The target is bacterial ribonuclease H.

Target sequence: MKQVDIFTDGSCLGNPGPGGWAAVLRYAGTQKELGGGFSGTTNNRMEILAVIEGLEALQEPCTVNLYTDSQYVRNAVEKKWLDSWQRNGWKTAARKPVKNKDLWLRLLPLLARHTVKFHWVRGHSGHPENELCDTIARGHASRGGLPPDTQAAG

Starting minibinder sequence: QKMDEKKFDELYRFYSESSFDSADVVLEMLAEVLKGFSKEKKEEIYKEFEKRQKEAKKSAKNKKDQREAQEEIMKDLKKLIKELQ

The two are predicted to dock like this:
């Protein structure tokens, strides 16, 4: 399987508010940059979406080193909440609907298709790829004419 | 019953560094902190958190205000949990 490095970031100018996401893919000395933005979204949605879009850009099953600074994503993955949510009908311990279910449902098949190792990085760690993702995401968040995130329930 | 203090400290650090839109994760982490508490006590604590977060989200004008409000919420929540033990 190909080994791909994927660097991700999400940014939001208000929360909720204009937001952007970025993914930078590196393979065999080449680099691909992805990004997008929404007029009304949340930081957590942009963090999840960056991971989704990065993995969706892969044309075949890969071994992936995926870099994110999202503690929100980290908790859902490391604490196995994605597994328990699937079993309990996507409810929190307080019996309320899990937020961002639409994005989690998009992520799950990608995690099954690829062999993904998550690397939980601190923001502003000085890595060029992380800084590039931040620049791309913030750039999209600052654009005019952004589409709405119609699934952003709060 | 007593709260899991180590898991509360983990929750505190997470929430203080997160945005207001992480309430679902906070509730999951609170459930871990409050393992063994009665359903009624858990619901009282969840309701207080949600109330305080809603108030803070409405009044916070910037990220500094948000962070300060989140830290205050966690301090007050810890006091409430200890009262209900």

All structures and binding effects described here are predicted by computation, and none was measured in an experiment.

The first mutant, A23N+D24M, is a far poorer predicted binder than the starting design. Both positions lie in the binder's second helix. Ala23 has no steady contact with the target, but Asp24 lies against target Tyr72 and Lys99, hydrogen bonding to the tyrosine and to the lysine's backbone. The mutant has no reliable bound pose. Methionine cannot reproduce a carboxylate's hydrogen bonds, which is a likely cause, although the two changes are not separated here.

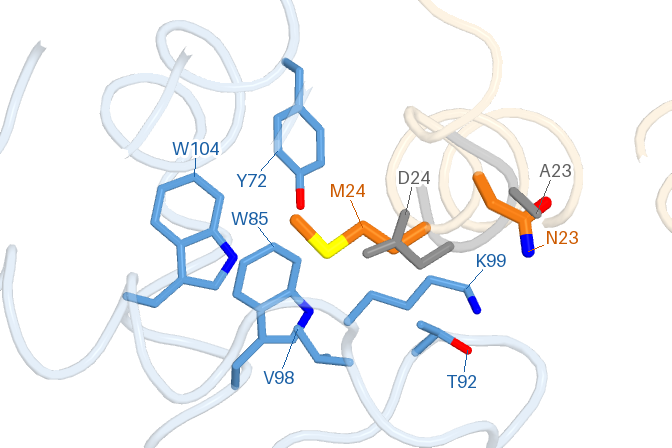
A23N+D24M near target Tyr72, Trp85 and Lys99, with old side chains in gray, new ones in orange and target residues in blue. Only one of the repeated predictions is pictured each time, with dashes for its possible hydrogen bonds; the text goes by what most predictions agree on, which may be fewer bonds.

With D24E alone, computed binding goes down sharply. Glutamate keeps the negative charge and adds just one methylene group, yet the model can no longer place the binder with confidence. Charge is apparently not enough. The hydrogen bonds to target Tyr72 and the Lys99 backbone probably depend on the short reach of aspartate.

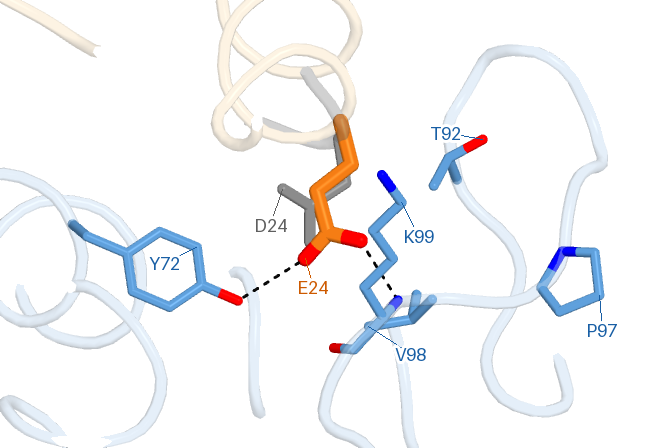
D24E with target Tyr72, Thr92, Val98 and Lys99.

E28Y+A31D is predicted to be strongly deleterious. Binder Glu28, in the second helix, rests against target Trp81, Trp85 and Thr92, and hydrogen bonds to Trp85 and the backbone of Ala93. Binder Ala31 only grazes Ala93. No convincing complex emerges for the mutant. A tyrosine ring may be too bulky for the glutamate's place, or the new aspartate may put a charge where it is poorly tolerated.

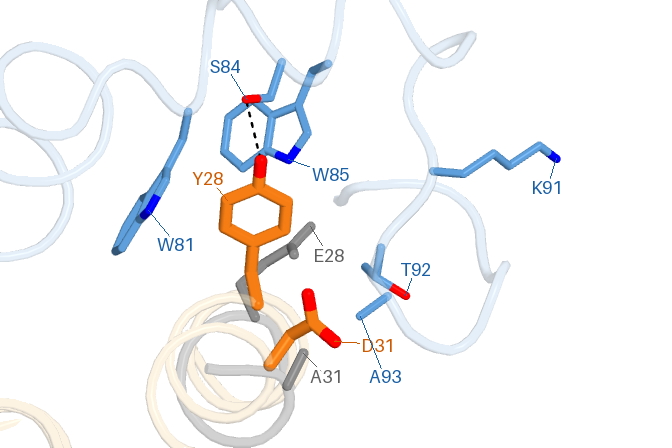
E28Y+A31D beside target Trp81, Trp85, Thr92 and Ala93.

F14I+D24W is much less likely to bind, by the model, and its pose is uncertain. In the starting design, Phe14 of the binder's first helix leans on target Gln71, a contact that the shorter isoleucine may not reach. Tryptophan replaces the small carboxylate at position 24 with a large ring system. Since even glutamate is disfavored there, this change could be enough to explain the result, and the effect of Ile14 remains unknown.

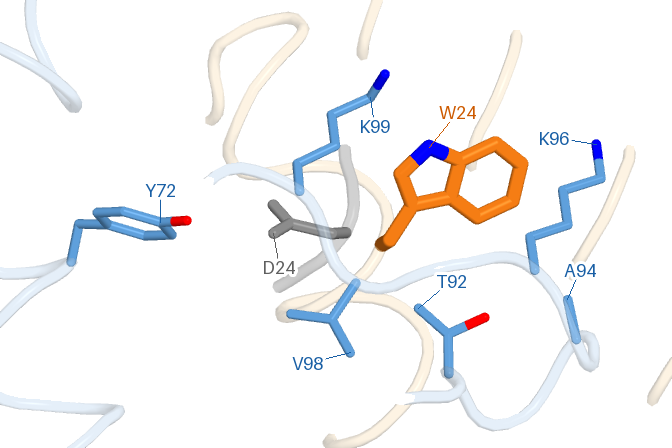
D24W among target Tyr72, Thr92, Val98 and Lys99.

The charge reversal E40K is predicted to be neutral. Position 40 lies in the binder's third helix, and neither glutamate nor lysine makes a lasting contact with the target, so the sign of the charge seems to matter little here. The change is not kept.

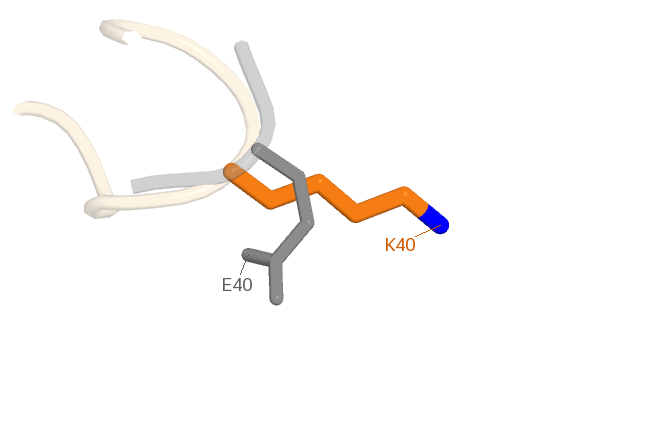
E40K, with no target residue close enough to be drawn.

Computed binding falls steeply with E28V, and the model finds no dependable pose. This time the change at binder position 28 stands alone. A hydrophobic residue might seem a good match for target Trp81 and Trp85, but valine is short and its side chain cannot hydrogen bond. Together with the tyrosine mutant, this suggests that the site needs glutamate's slim, flexible stem for packing and its polar tip for reaching the Ala93 backbone.

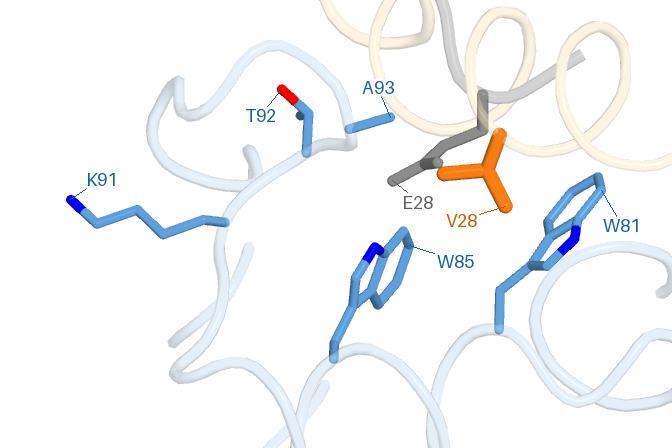
E28V facing target Trp81, Trp85, Thr92 and Ala93.

S19K+D24E gives a much poorer predicted binder. Ser19, in the loop between the binder's first two helices, hydrogen bonds to target Asn15, while Asp24 holds Tyr72 and Lys99. The mutant cannot be placed reliably on the target. D24E already has this effect alone, so all that can be said of Lys19 is that it does not compensate.

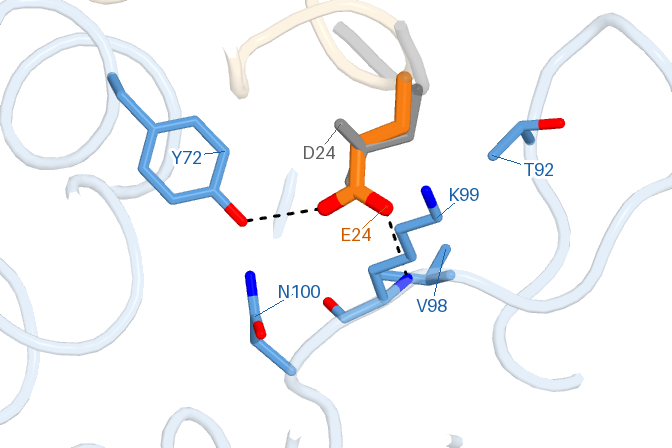
D24E near target Tyr72, Val98, Lys99 and Asn100.

Y46L is predicted to be deleterious, though less severely than the changes involving positions 24 and 28. Tyr46, in the binder's third helix, covers Ala94 in a target loop. With leucine the bound pose becomes doubtful. The smaller side chain is still hydrophobic, but it may lack the reach and flat face needed to meet that alanine. The starting design remains the best design so far.

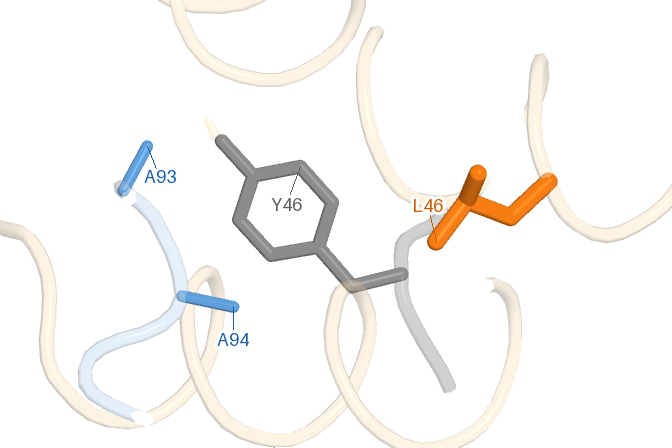
Y46L near target Ala93 and Ala94, with the mutant laid onto the starting design's pose.

With L27I, computed binding goes up by a large margin. Leu27, in the binder's second helix, touches only target Ala94, whereas Ile27 packs against both Ala93 and Ala94. The two side chains are the same size, but isoleucine branches closer to the backbone, which plausibly fits this pair of small residues more snugly. The gain comes even though binder Glu28 loses its hydrogen bond to target Trp85, so that particular bond appears dispensable. This mutant becomes the best design so far, and the next changes are made on it.

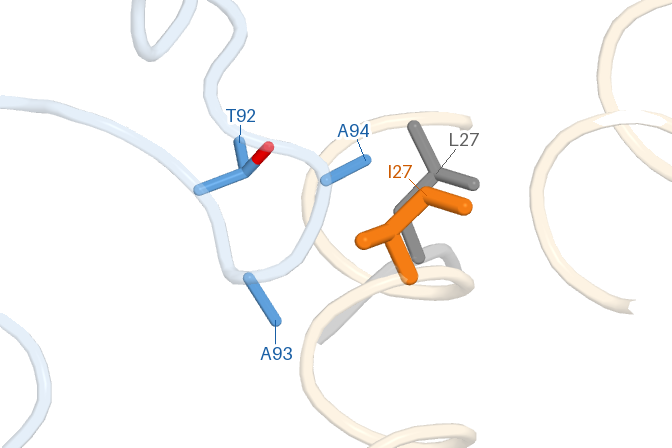
L27I beside target Thr92, Ala93 and Ala94.

E43D leaves computed binding about where it is. The change shortens an acidic side chain in the binder's third helix, and neither form engages the target in any steady way. The L27I design is retained without it.

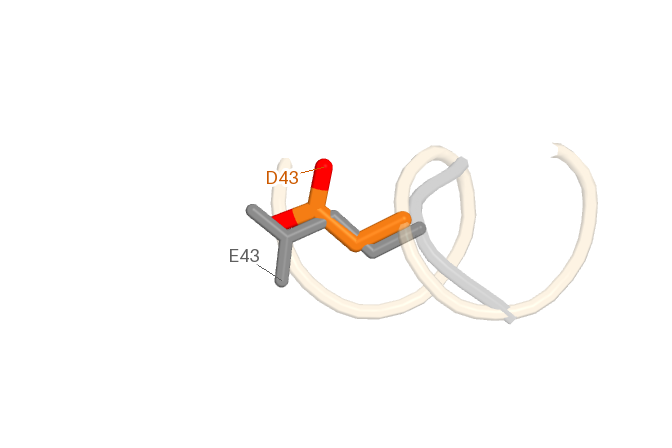
E43D, with no target residue near enough to show.

D21G makes the binder far less likely to bind, by the model. Asp21, in the loop before the second helix, hydrogen bonds to target Asn15, Thr42 and Asn44 and nestles against the latter two. Glycine keeps only the backbone hydrogen bond to Asn44. The effect also spreads to binder Asp24, which loses both its hydrogen bond and its packing with target Tyr72. The Asp21 side chain therefore seems to anchor the loop on this polar patch and to help position the helix that follows.

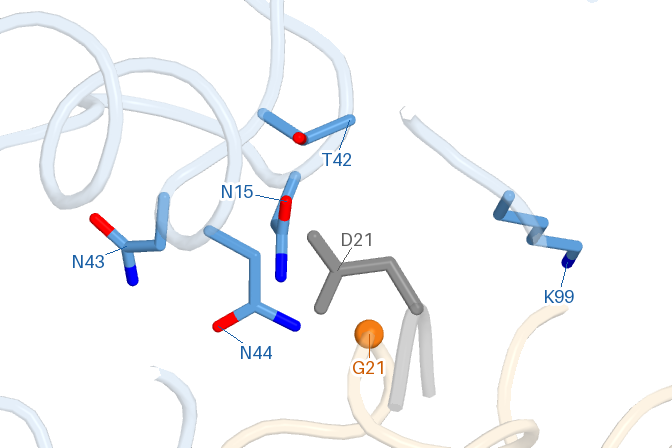
D21G with target Asn15, Thr42, Asn43 and Asn44.

For E10D+Y46P, the prediction is strongly deleterious, and no trustworthy pose is found. Glu10, in the binder's first helix, forms a salt bridge with target Lys79, and Tyr46 packs against both Ala93 and Ala94 in the best design so far. Aspartate may be too short for the salt bridge. Proline removes the aromatic ring, as leucine did, and is also liable to disrupt the third helix. Either change could be responsible.

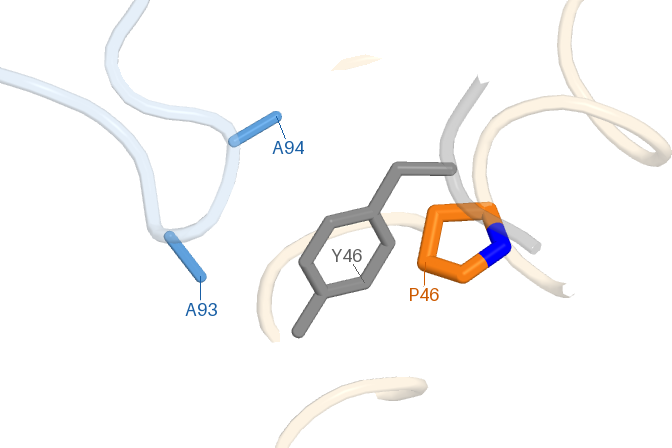
Y46P next to target Ala93 and Ala94.

D21N+I27F is a far poorer predicted binder. Binder Asn21 still hydrogen bonds to target Asn15 and touches Thr42, but it lacks aspartate's hydrogen bonds to Thr42 and Asn44. Phe27 packs against target Thr92 and Ala94, giving up Ala93. Elsewhere, binder Ser22 comes away from target Tyr72, and Glu28 regains its bond to Trp85 without rescuing the design. A neutral amide may be a weaker partner for the polar patch, and a ring may fit the alanines less well, but the share of each change is unknown.

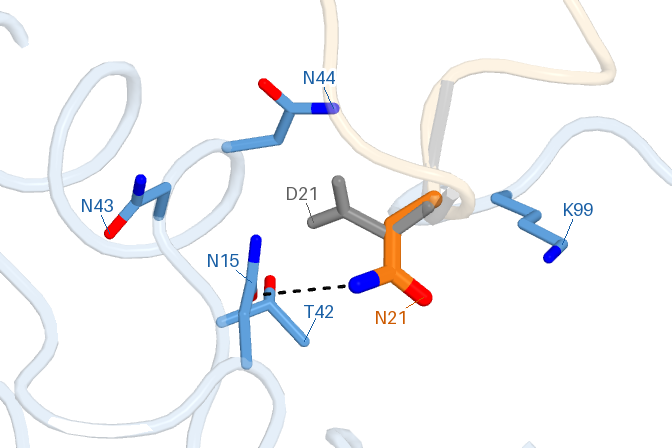
D21N with target Asn15, Thr42, Asn43 and Asn44.

K57R makes no appreciable difference to computed binding. Lys57, in the binder's third helix, sits close to the like charge of target Lys99, and arginine does the same. Any repulsion presumably persists, so the mutant does not show whether removing the charge would help. The L27I design stays in place.

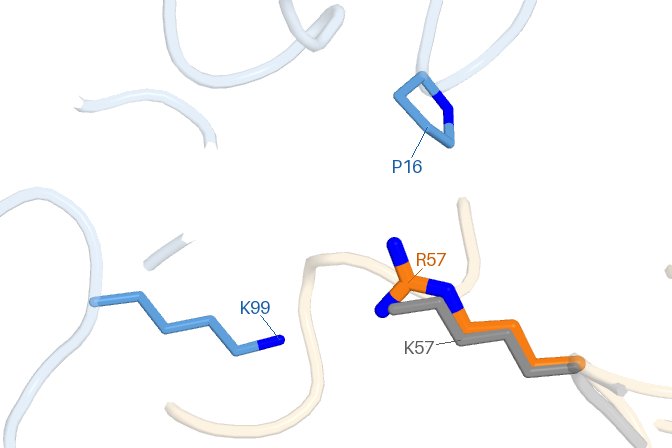
K57R near target Pro16 and Lys99.

E43D+Q70R is predicted to be beneficial. Neither position 43, in the binder's third helix, nor position 70, in the fourth, has a steady target contact before or after the change. The differences appear elsewhere: binder Phe14 now also packs against target Tyr72, Glu28 recovers its hydrogen bond to Trp85, and Asp21 loses its backbone hydrogen bond to Asn44. Since E43D alone is neutral on the same design, the gain points to Arg70 or to the combination, but the contacts do not explain how it arises. Both changes join L27I in the best design so far.

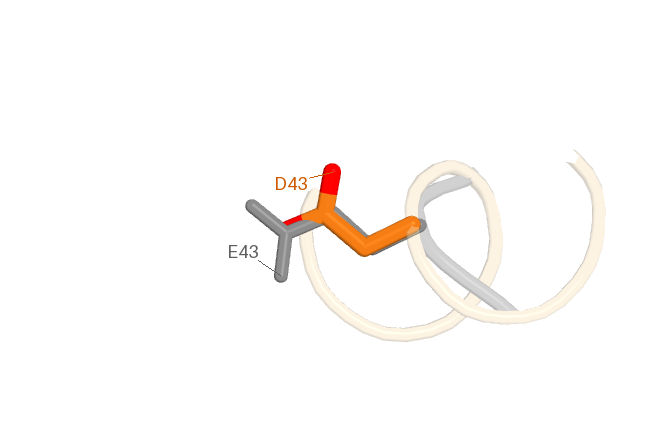
E43D, with no target residue within drawing distance.

Computed binding drops heavily with D21E+M29R, and the complex is no longer modelled with confidence. In the best design so far, binder Asp21 hydrogen bonds to target Thr42 and Asn44, and Met29 of the second helix lies against target Trp81. Glutamate may overshoot the polar patch, while arginine brings a charge to a hydrophobic contact. The result fits the preference for aspartate suggested by the glycine and asparagine mutants, though Arg29 could contribute as well.

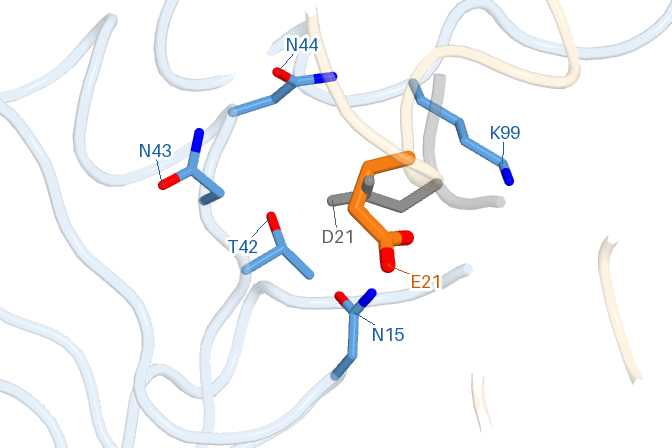
D21E near target Asn15, Thr42, Asn43 and Asn44.

L11A+V25I comes out as neutral in the prediction. Position 11, in the binder's first helix, makes no steady target contact as leucine or as alanine. Val25, in the second helix, sits against target Tyr72, Asn75 and Trp81, and the larger Ile25 keeps these contacts while also reaching Trp85. However, binder Ser22 and Asp24 both lose their packing with Tyr72, and Asp24 loses its hydrogen bond to it. The gain and the losses may cancel, and neither change is kept.

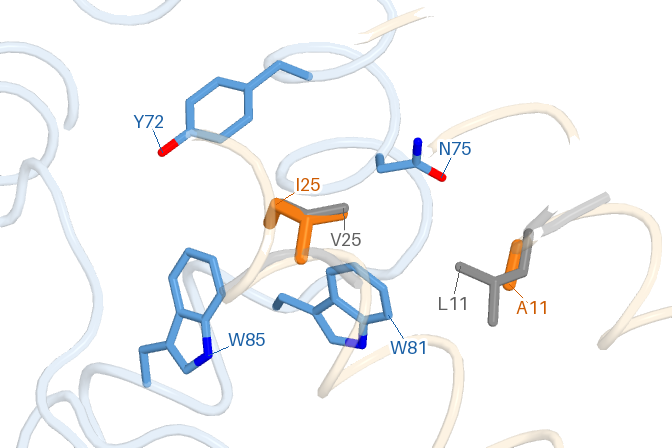
L11A+V25I, with target Tyr72, Asn75, Trp81 and Trp85.

The best design overall carries L27I+E43D+Q70R. It is a far better predicted binder than the starting design, and its interface is modelled with confidence.

Final sequence: QKMDEKKFDELYRFYSESSFDSADVVIEMLAEVLKGFSKEKKDEIYKEFEKRQKEAKKSAKNKKDQREAREEIMKDLKKLIKELQ

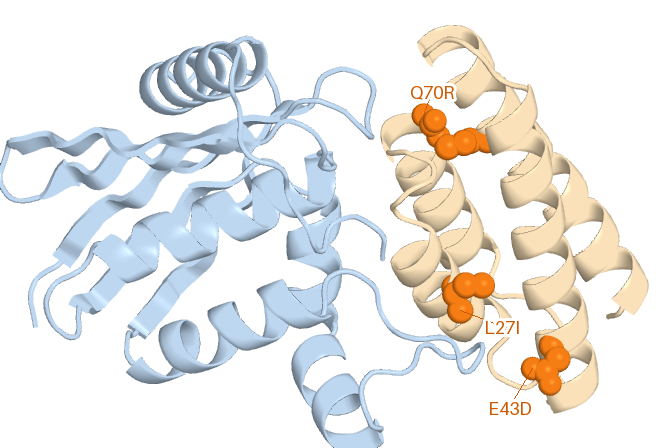
The whole final complex, with the target in pale blue, the binder in pale orange and the side chains that differ from the start as orange spheres.

On this target, the predictions favor a binder whose second helix and preceding loop present closely fitted acidic side chains. Position 21 does best as aspartate, bonding to target Thr42 and Asn44, and position 24 as aspartate, bonding to Tyr72 and the Lys99 backbone. Position 28 favors glutamate, which lies along target Trp81, Trp85 and Thr92 and reaches the Ala93 backbone.

Target Ala93 and Ala94 favor hydrophobic cover of the right shape, supplied by isoleucine at binder position 27 and tyrosine at 46. Binder Val25 and Met29 pack against target Trp81, Phe14 against Gln71 and Tyr72, and Ser22 bonds to Asn44. Binder Glu10 and Glu32 form salt bridges with target Lys79, and Glu50 with Lys96. These supporting residues were changed only in pairs or not at all, so their individual worth is less certain. Away from the interface, the predictions favor keeping Asp43 and Arg70 together.

The changes to avoid, by the model, are removing the side chain at 21, lengthening the one at 24 even with its charge intact, putting a short hydrophobic residue at 28, and giving up the aromatic ring at 46. Added packing is also unlikely to help if it costs the binder its hold on target Tyr72.